The target is the mannose-specific IIA component of a bacterial PTS system: MIAILLVSHGTYATAMLDTARMILGPQEQAVAVGLTADESPDQLRAELVRAMESFQGTELLVLTDITSGTPFNTVVALSGQYPFRHLTGVNLPLLIETLICRQFVPMEELIKSLLEKAPDTFVDVDGKFGESRDGGEDWEEDGF

The starting design is a 64-residue minibinder: MKDFKFTKEQRKQLKKLAKEYLKNGPVTAEEVKKFLEENMPDHVSDEAIVAALRIIAEYRIRNR

A model of the two together, with the target as the first chain:
């Protein structure tokens, strides 16, 4: 099972993981770390190192909130010292898909599938469903 | 992972499982596999289990 380390500014990582657990139930080998306003980059780094070391013997996928900023930069800096893969710009649909699929696929297949899914997770609802309103059909149930 | 698709009736059965049997409990691969073995024994695979987990998650999102 691929371990997940979710890292963000503020409470975003914690809130997303809590939300995913509401939907999927308890999730092992999944940890969220948030940078608080009072934390330095060195304090965040120490927290991330502790989390990464808690996943010994397991492949690690790190998910960050946005490109650039202290969470992203700290993870990039650690990539020379710890083995992991890193995706940025995570949202709730991508996290849910990660937590389901990490049990069944190797790292490269997981990353590929998440990159393929990502464009479908941020949707102009009026654009996507506007054509079918005039047609009278219901929305698809197997969306994100 | 290969794409797997359930029929309309099989999707209805999975939604019923989510509603009546699992409720707020953990959605585990083992419980989904057991359900597939009992109700759809010719189609038990990792692809089918993943597809079923997605359907159950979608159901919970819509009904919570």
């Amino acid at each position: 099972m691929i371990a997940i380390l979710l890292v963000s500014h503020g409470t975003y990582a914690t809130a997303m993981l809590d939300t995913a657990r509401m939907i999927l139930g308890p999730q092992e080998q999944a940890v969220a770390v948030g940078l608080t306003a009072d934390e330095s980059p060195d304090q965040l780094r120490a927290e991330l190192v502790r989390a990464m070391e808690s996943f010994q013997g397991t492949e690690l996928l790190v998910l960050t909130d946005i490109t650039s900023g202290t969470p992203f930069n700290t993870v990039v800096a650690l990539s020379g010292q710890y083995p992991f893969r890193h995706l940025t710009g995570v949202n709730l649909p991508l996290l849910i898909e990660t937590l389901i699929c990490r049990q069944f696929v190797p790292m490269e297949e997981l990353i590929k599938s998440l990159l393929e899914k990502a464009p479908d997770t941020f949707v102009d609802v009026d654009g996507k469903f506007g054509e079918s309103r005039d047609g009278g059909e219901d929305w698809e149930e197997d969306g994100f | 992972m290969k794409d797997f698709k359930f029929t309309k009736e099989q999707r209805k059965q999975l939604k019923k499982l989510a509603k009546e049997y699992l409720k707020n409990g953990p959605v585990t691969a083992e419980e989904v596999k057991k359900f597939l073995e009992e109700n759809m024994p010719d189609h038990v695979s990792d692809e089918a289990i993943v597809a079923a987990l997605r359907i159950i998650a979608e159901y919970r999102i819509r009904n919570r």

The target site includes helical residues M22, I23, L24, I96, E97, I100, C101, Q103, F104 and E109, many of them hydrophobic. Loops add G25, V105 and the acidic tail from E140 to F144.

All structures and outcomes here are computed rather than measured, with each effect inferred by comparing predicted interfaces. Each trial edits the best design so far, called the working design. At first this is the starting design, which has no reliable placement on the target.

## Trial 1: A57I

Put simply, A57I is predicted to leave the binder sticking to the target much as before. The larger hydrophobic side chain in helix 3 brings no definite placement, and the edit is dropped.

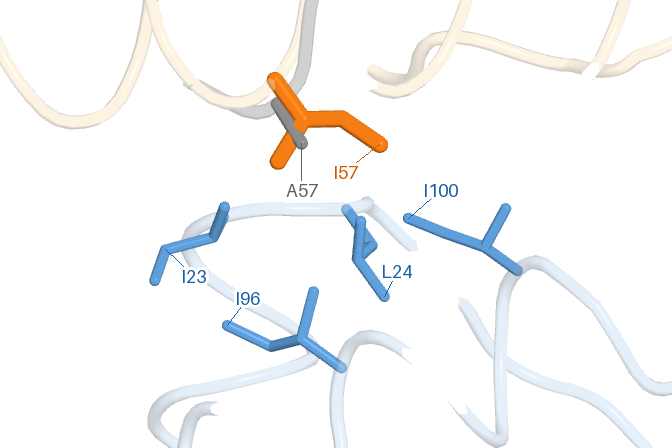
A57I, with the old side chain in gray, the new one in orange, and target residues I23, L24, I96 and I100 in blue. Here and below, any dashes link polar atoms that lie close in one sampled model; the text goes by what most predictions agree on, which may be fewer bonds.

## Trial 2: K15R

Predicted binding by the K15R variant resembles that of the working design. Helix 1 keeps its positive charge and the binder's position remains uncertain, so K15 stays.

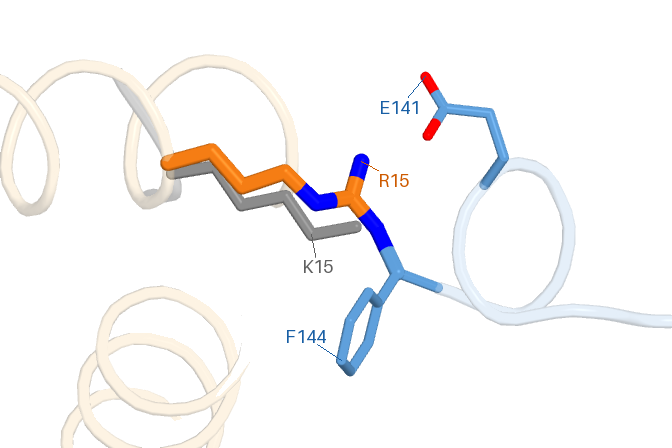
K15R with target residues E141 and F144.

## Trial 3: E58Y

The edit is E58Y, and the resulting binder is modelled as about as tight as the working design. Trading an acid for an aromatic ring in helix 3 does not settle the complex, and the edit is set aside.

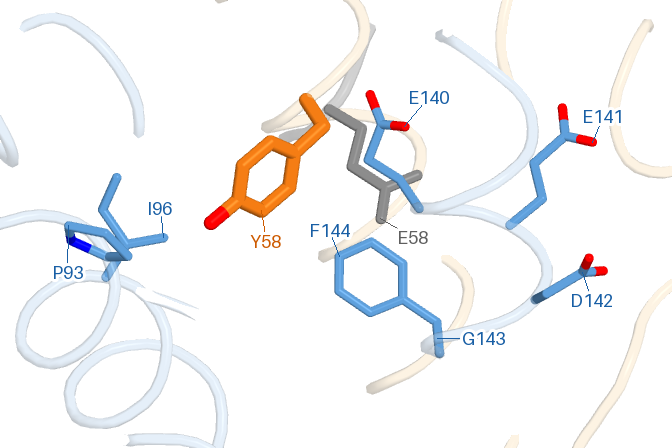
E58Y with target residues P93, I96 and E140 to F144.

## Trial 4: V50I

V50I is expected to leave affinity for the target about the same. With one more carbon on this helix 3 side chain, there are still no dependable contacts to interpret. The working design is unchanged.

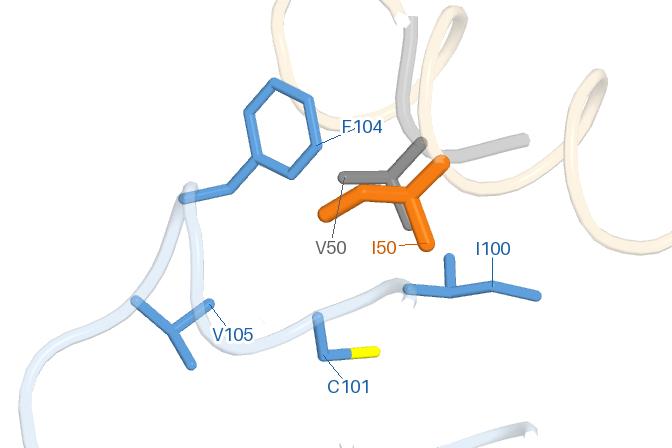
V50I with target residues I100, C101, F104 and V105.

## Trial 5: I61S

With I61S, the binder is predicted to hold the target about as before. The small polar serine in helix 3 finds no lasting partner on the target, and I61 is retained.

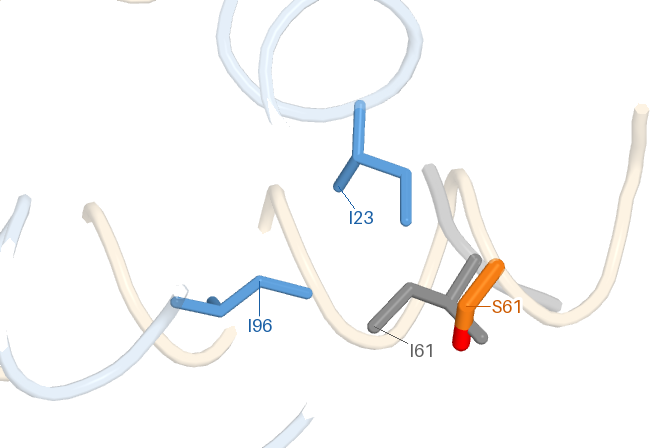
I61S with target residues I23 and I96.

## Trial 6: I49M and V50I

Computed binding by the variant with I49M and V50I surpasses that of the working design. The binder now has a defined position, with M49 against target F104 and I50 against target C101 and F104. Flexible methionine and branched isoleucine both suit such a nonpolar surface.

V50I alone makes little difference, which suggests that M49 matters, either by itself or together with I50. Both edits are carried forward.

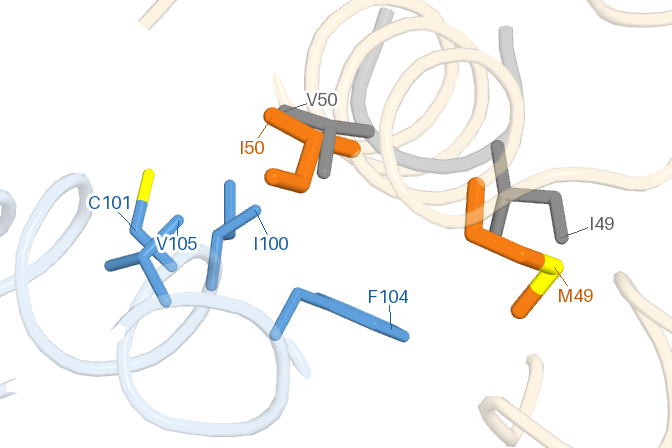
I49M and V50I with target residues I100, C101, F104 and V105.

## Trial 7: R64L

The edit is R64L, and the result is a tighter predicted binder than the working design. At the binder's C-terminus, arginine only grazes target M22, whereas leucine rests against it. A hydrophobic side chain probably covers methionine better than a charged one does. L64 is kept.

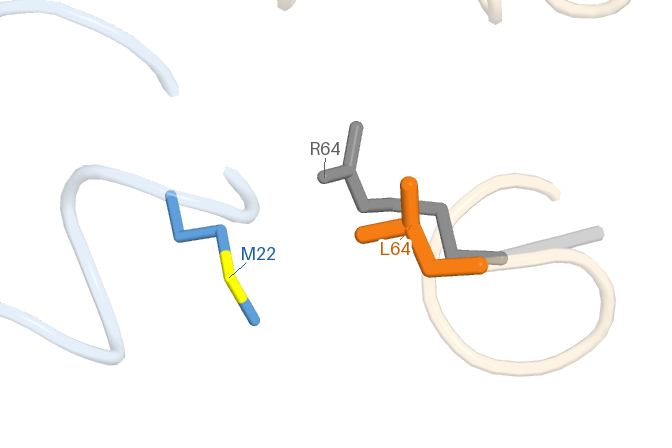
R64L with target residue M22.

## Trial 8: R54P

R54P is expected to lower affinity sharply. Binder R54 forms a salt bridge with target E97 and lies against target F144, and with proline the binder loses its defined position. Proline removes the charge and also lacks the backbone NH that a helix needs, so both lost contacts and a distorted helix 3 may contribute. R54 stays.

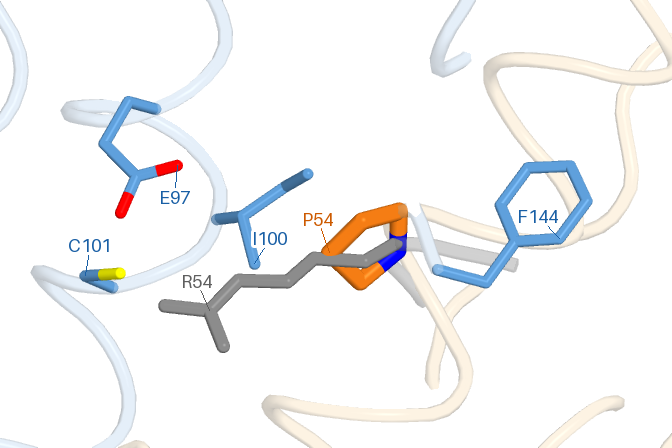
R54P with target residues E97, I100, C101 and F144.

## Trial 9: E58A

Put simply, E58A is predicted to make the binder stick more tightly. Glutamate in helix 3 touches target F144, while alanine sits against target D142 and G143. Salt bridges also appear in helix 1, from binder R11 to target D142 and from binder K15 to target E141 and D142.

Removing a negative charge and some bulk plausibly lets the acidic tail approach these basic residues. A58 joins the working design.

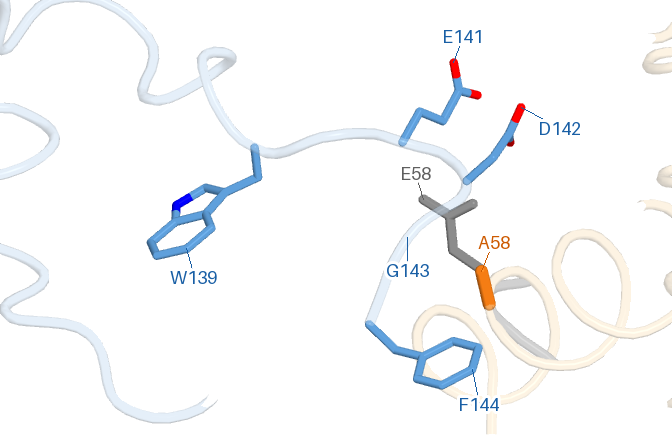
E58A with target residues W139 and E141 to F144.

## Trial 10: A58T

Modelled binding by the A58T variant is close to that of the working design. Threonine keeps the contact with target D142 and hydrogen bonds to the backbone of target G143, but binder K15 loses its salt bridge to target E141. The gain and loss may offset each other. A58 remains.

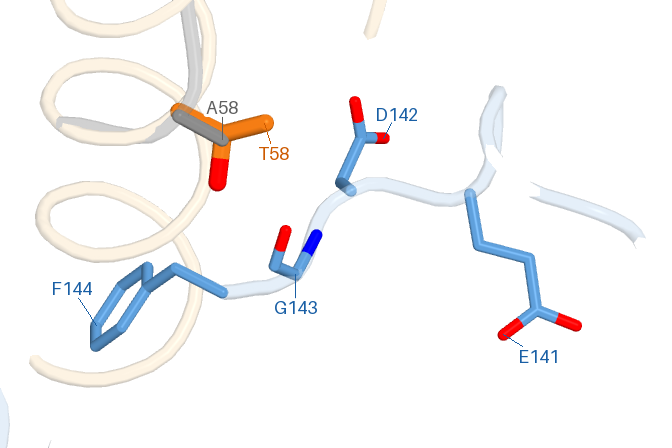
A58T with target residues E141 to F144.

## Trial 11: R54L and R62P

The edits are R54L and R62P, and the resulting binder is predicted to be far looser than the working design. Leucine cannot replace the salt bridge from R54 to target E97. Proline gives up the side chain of R62, which hydrogen bonds to the backbone of target E140 and E141, and may also disturb helix 3.

The binder can no longer be placed reliably. The two effects cannot be separated here, and both edits are discarded.

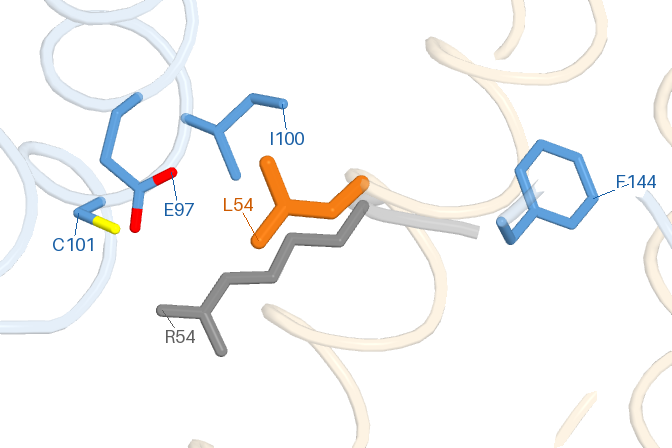
R54L with target residues E97, I100, C101 and F144.

## Trial 12: R54P

R54P, now in a binder carrying A58, is again expected to lower affinity greatly. Arginine still engages target E97 and F144, and proline again leaves the complex unsettled. The added contacts with the tail apparently cannot compensate, so R54 is retained.

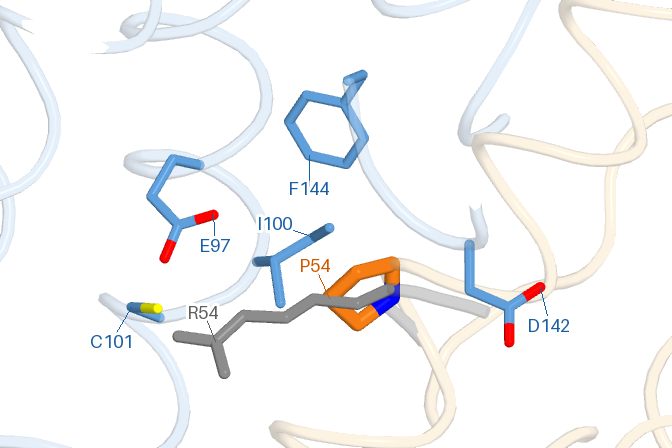
R54P with target residues E97, I100, C101, D142 and F144.

## Trial 13: V27P

V27P is predicted to make the binder hold the target more tightly. Valine in this binder loop only brushes target L24, and proline has no consistent contact, so the contacts do not explain the gain. Proline may stiffen the loop in a useful shape. P27 is carried forward.

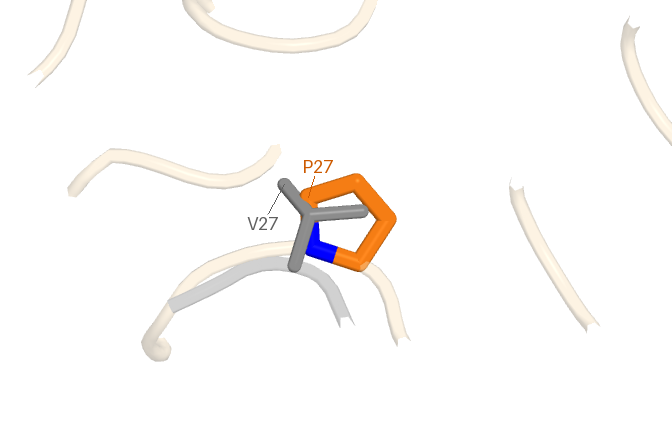
V27P, with no target residue near enough to be drawn.

## Trial 14: P26G

Predicted binding by the P26G variant trails that of the working design. The proline ring in the binder loop lies against target L24 and G25, which glycine hardly reaches. Lost packing and a more flexible loop probably outweigh a new contact between binder A57 and target F144. P26 stays.

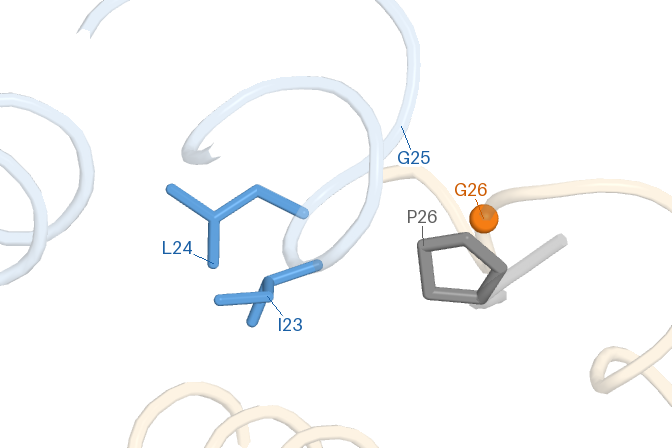
P26G with target residues I23, L24 and G25.

## Trial 15: K2G and R60H

The edits are K2G and R60H, and the modelled binder is looser than the working design. Binder position 2 has no persistent target contact with either residue. In helix 3, R60 hydrogen bonds to the backbone of target M22 and I23 and leans on I23, while histidine keeps only the bond to I23.

Binder P26 gains a contact with target I23, apparently too little to compensate. R60H is the likelier cause, though neither edit is tested alone. Both are dropped.

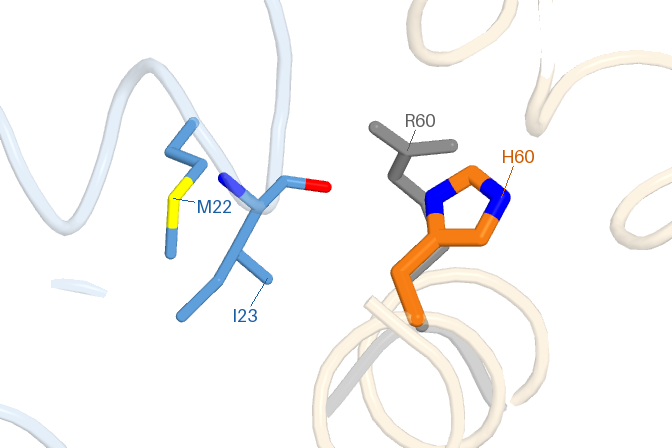
R60H with target residues M22 and I23.

## Trial 16: D46N

D46N is expected to leave affinity essentially intact. Both side chains in helix 3 touch target F104, and asparagine adds a hydrogen bond to its backbone. Such a bond may gain little if it merely replaces one to water. D46 remains.

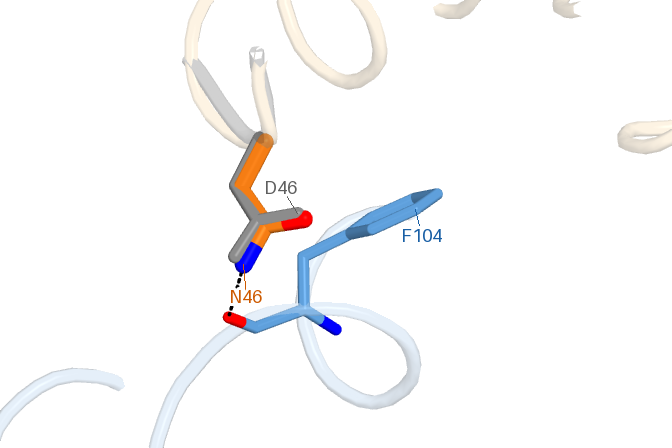
D46N with target residue F104.

## Trial 17: K15R

Put simply, K15R is predicted to leave the binder sticking about as before. In the current working design, K15 pairs with target D142, whereas arginine forms salt bridges with both E141 and D142 and rests against E141. Exposed salt bridges often add little, which may be the case here. K15 stays.

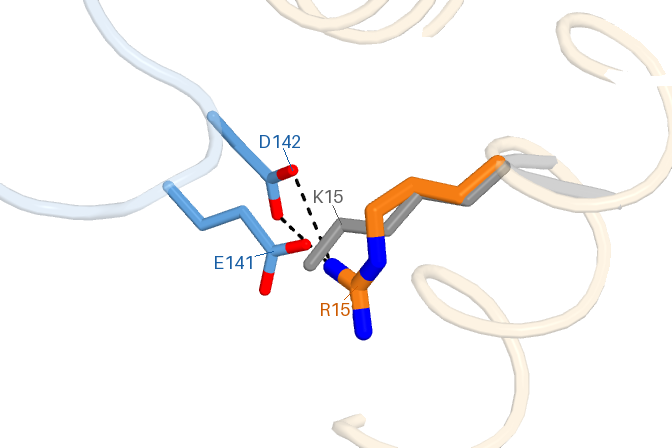
K15R with target residues E141 and D142.

## What the target wants

The best design overall is the one from trial 13: MKDFKFTKEQRKQLKKLAKEYLKNGPPTAEEVKKFLEENMPDHVSDEAMIAALRIIAAYRIRNL

It carries V27P, I49M, V50I, E58A and R64L. Its interface is modelled with confidence, and its predicted binding is far better than that of the starting design.

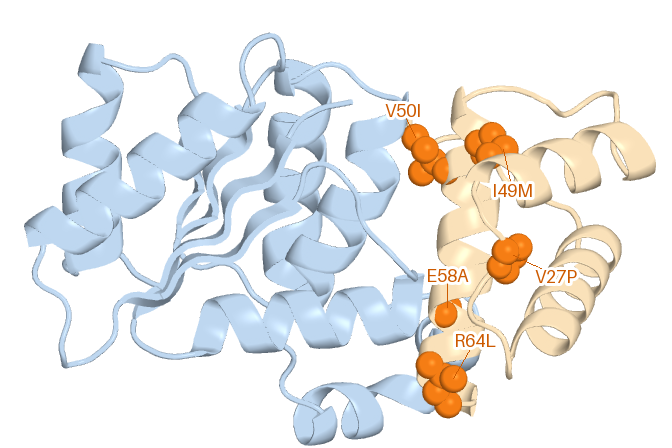
The final complex, with the target in pale blue, the binder in pale orange, and side chains that differ from the start as orange spheres.

The predictions favor hydrophobic side chains over the target's nonpolar surfaces. Binder M49, I50 and L53 gather around target F104, binder I61 meets target I23 and F144, and binder L64 covers target M22. In the binder loop, proline is favored at both 26 and 27, although only P26 steadily touches the target.

They also favor basic side chains facing the target's acids and exposed backbone. Binder R54 pairs with target E97, and binder R11 and K15 pair with target D142. Binder R60 and R62 hydrogen bond to the target backbone around I23 and along the tail, respectively. Binder position 58 suits a small, uncharged residue such as alanine or threonine.

The predictions argue against an acid at binder position 58, glycine at 26 and proline within helix 3, and probably against shortening R60. Extra polar contacts at positions 15, 46 and 58 bring no clear predicted gain.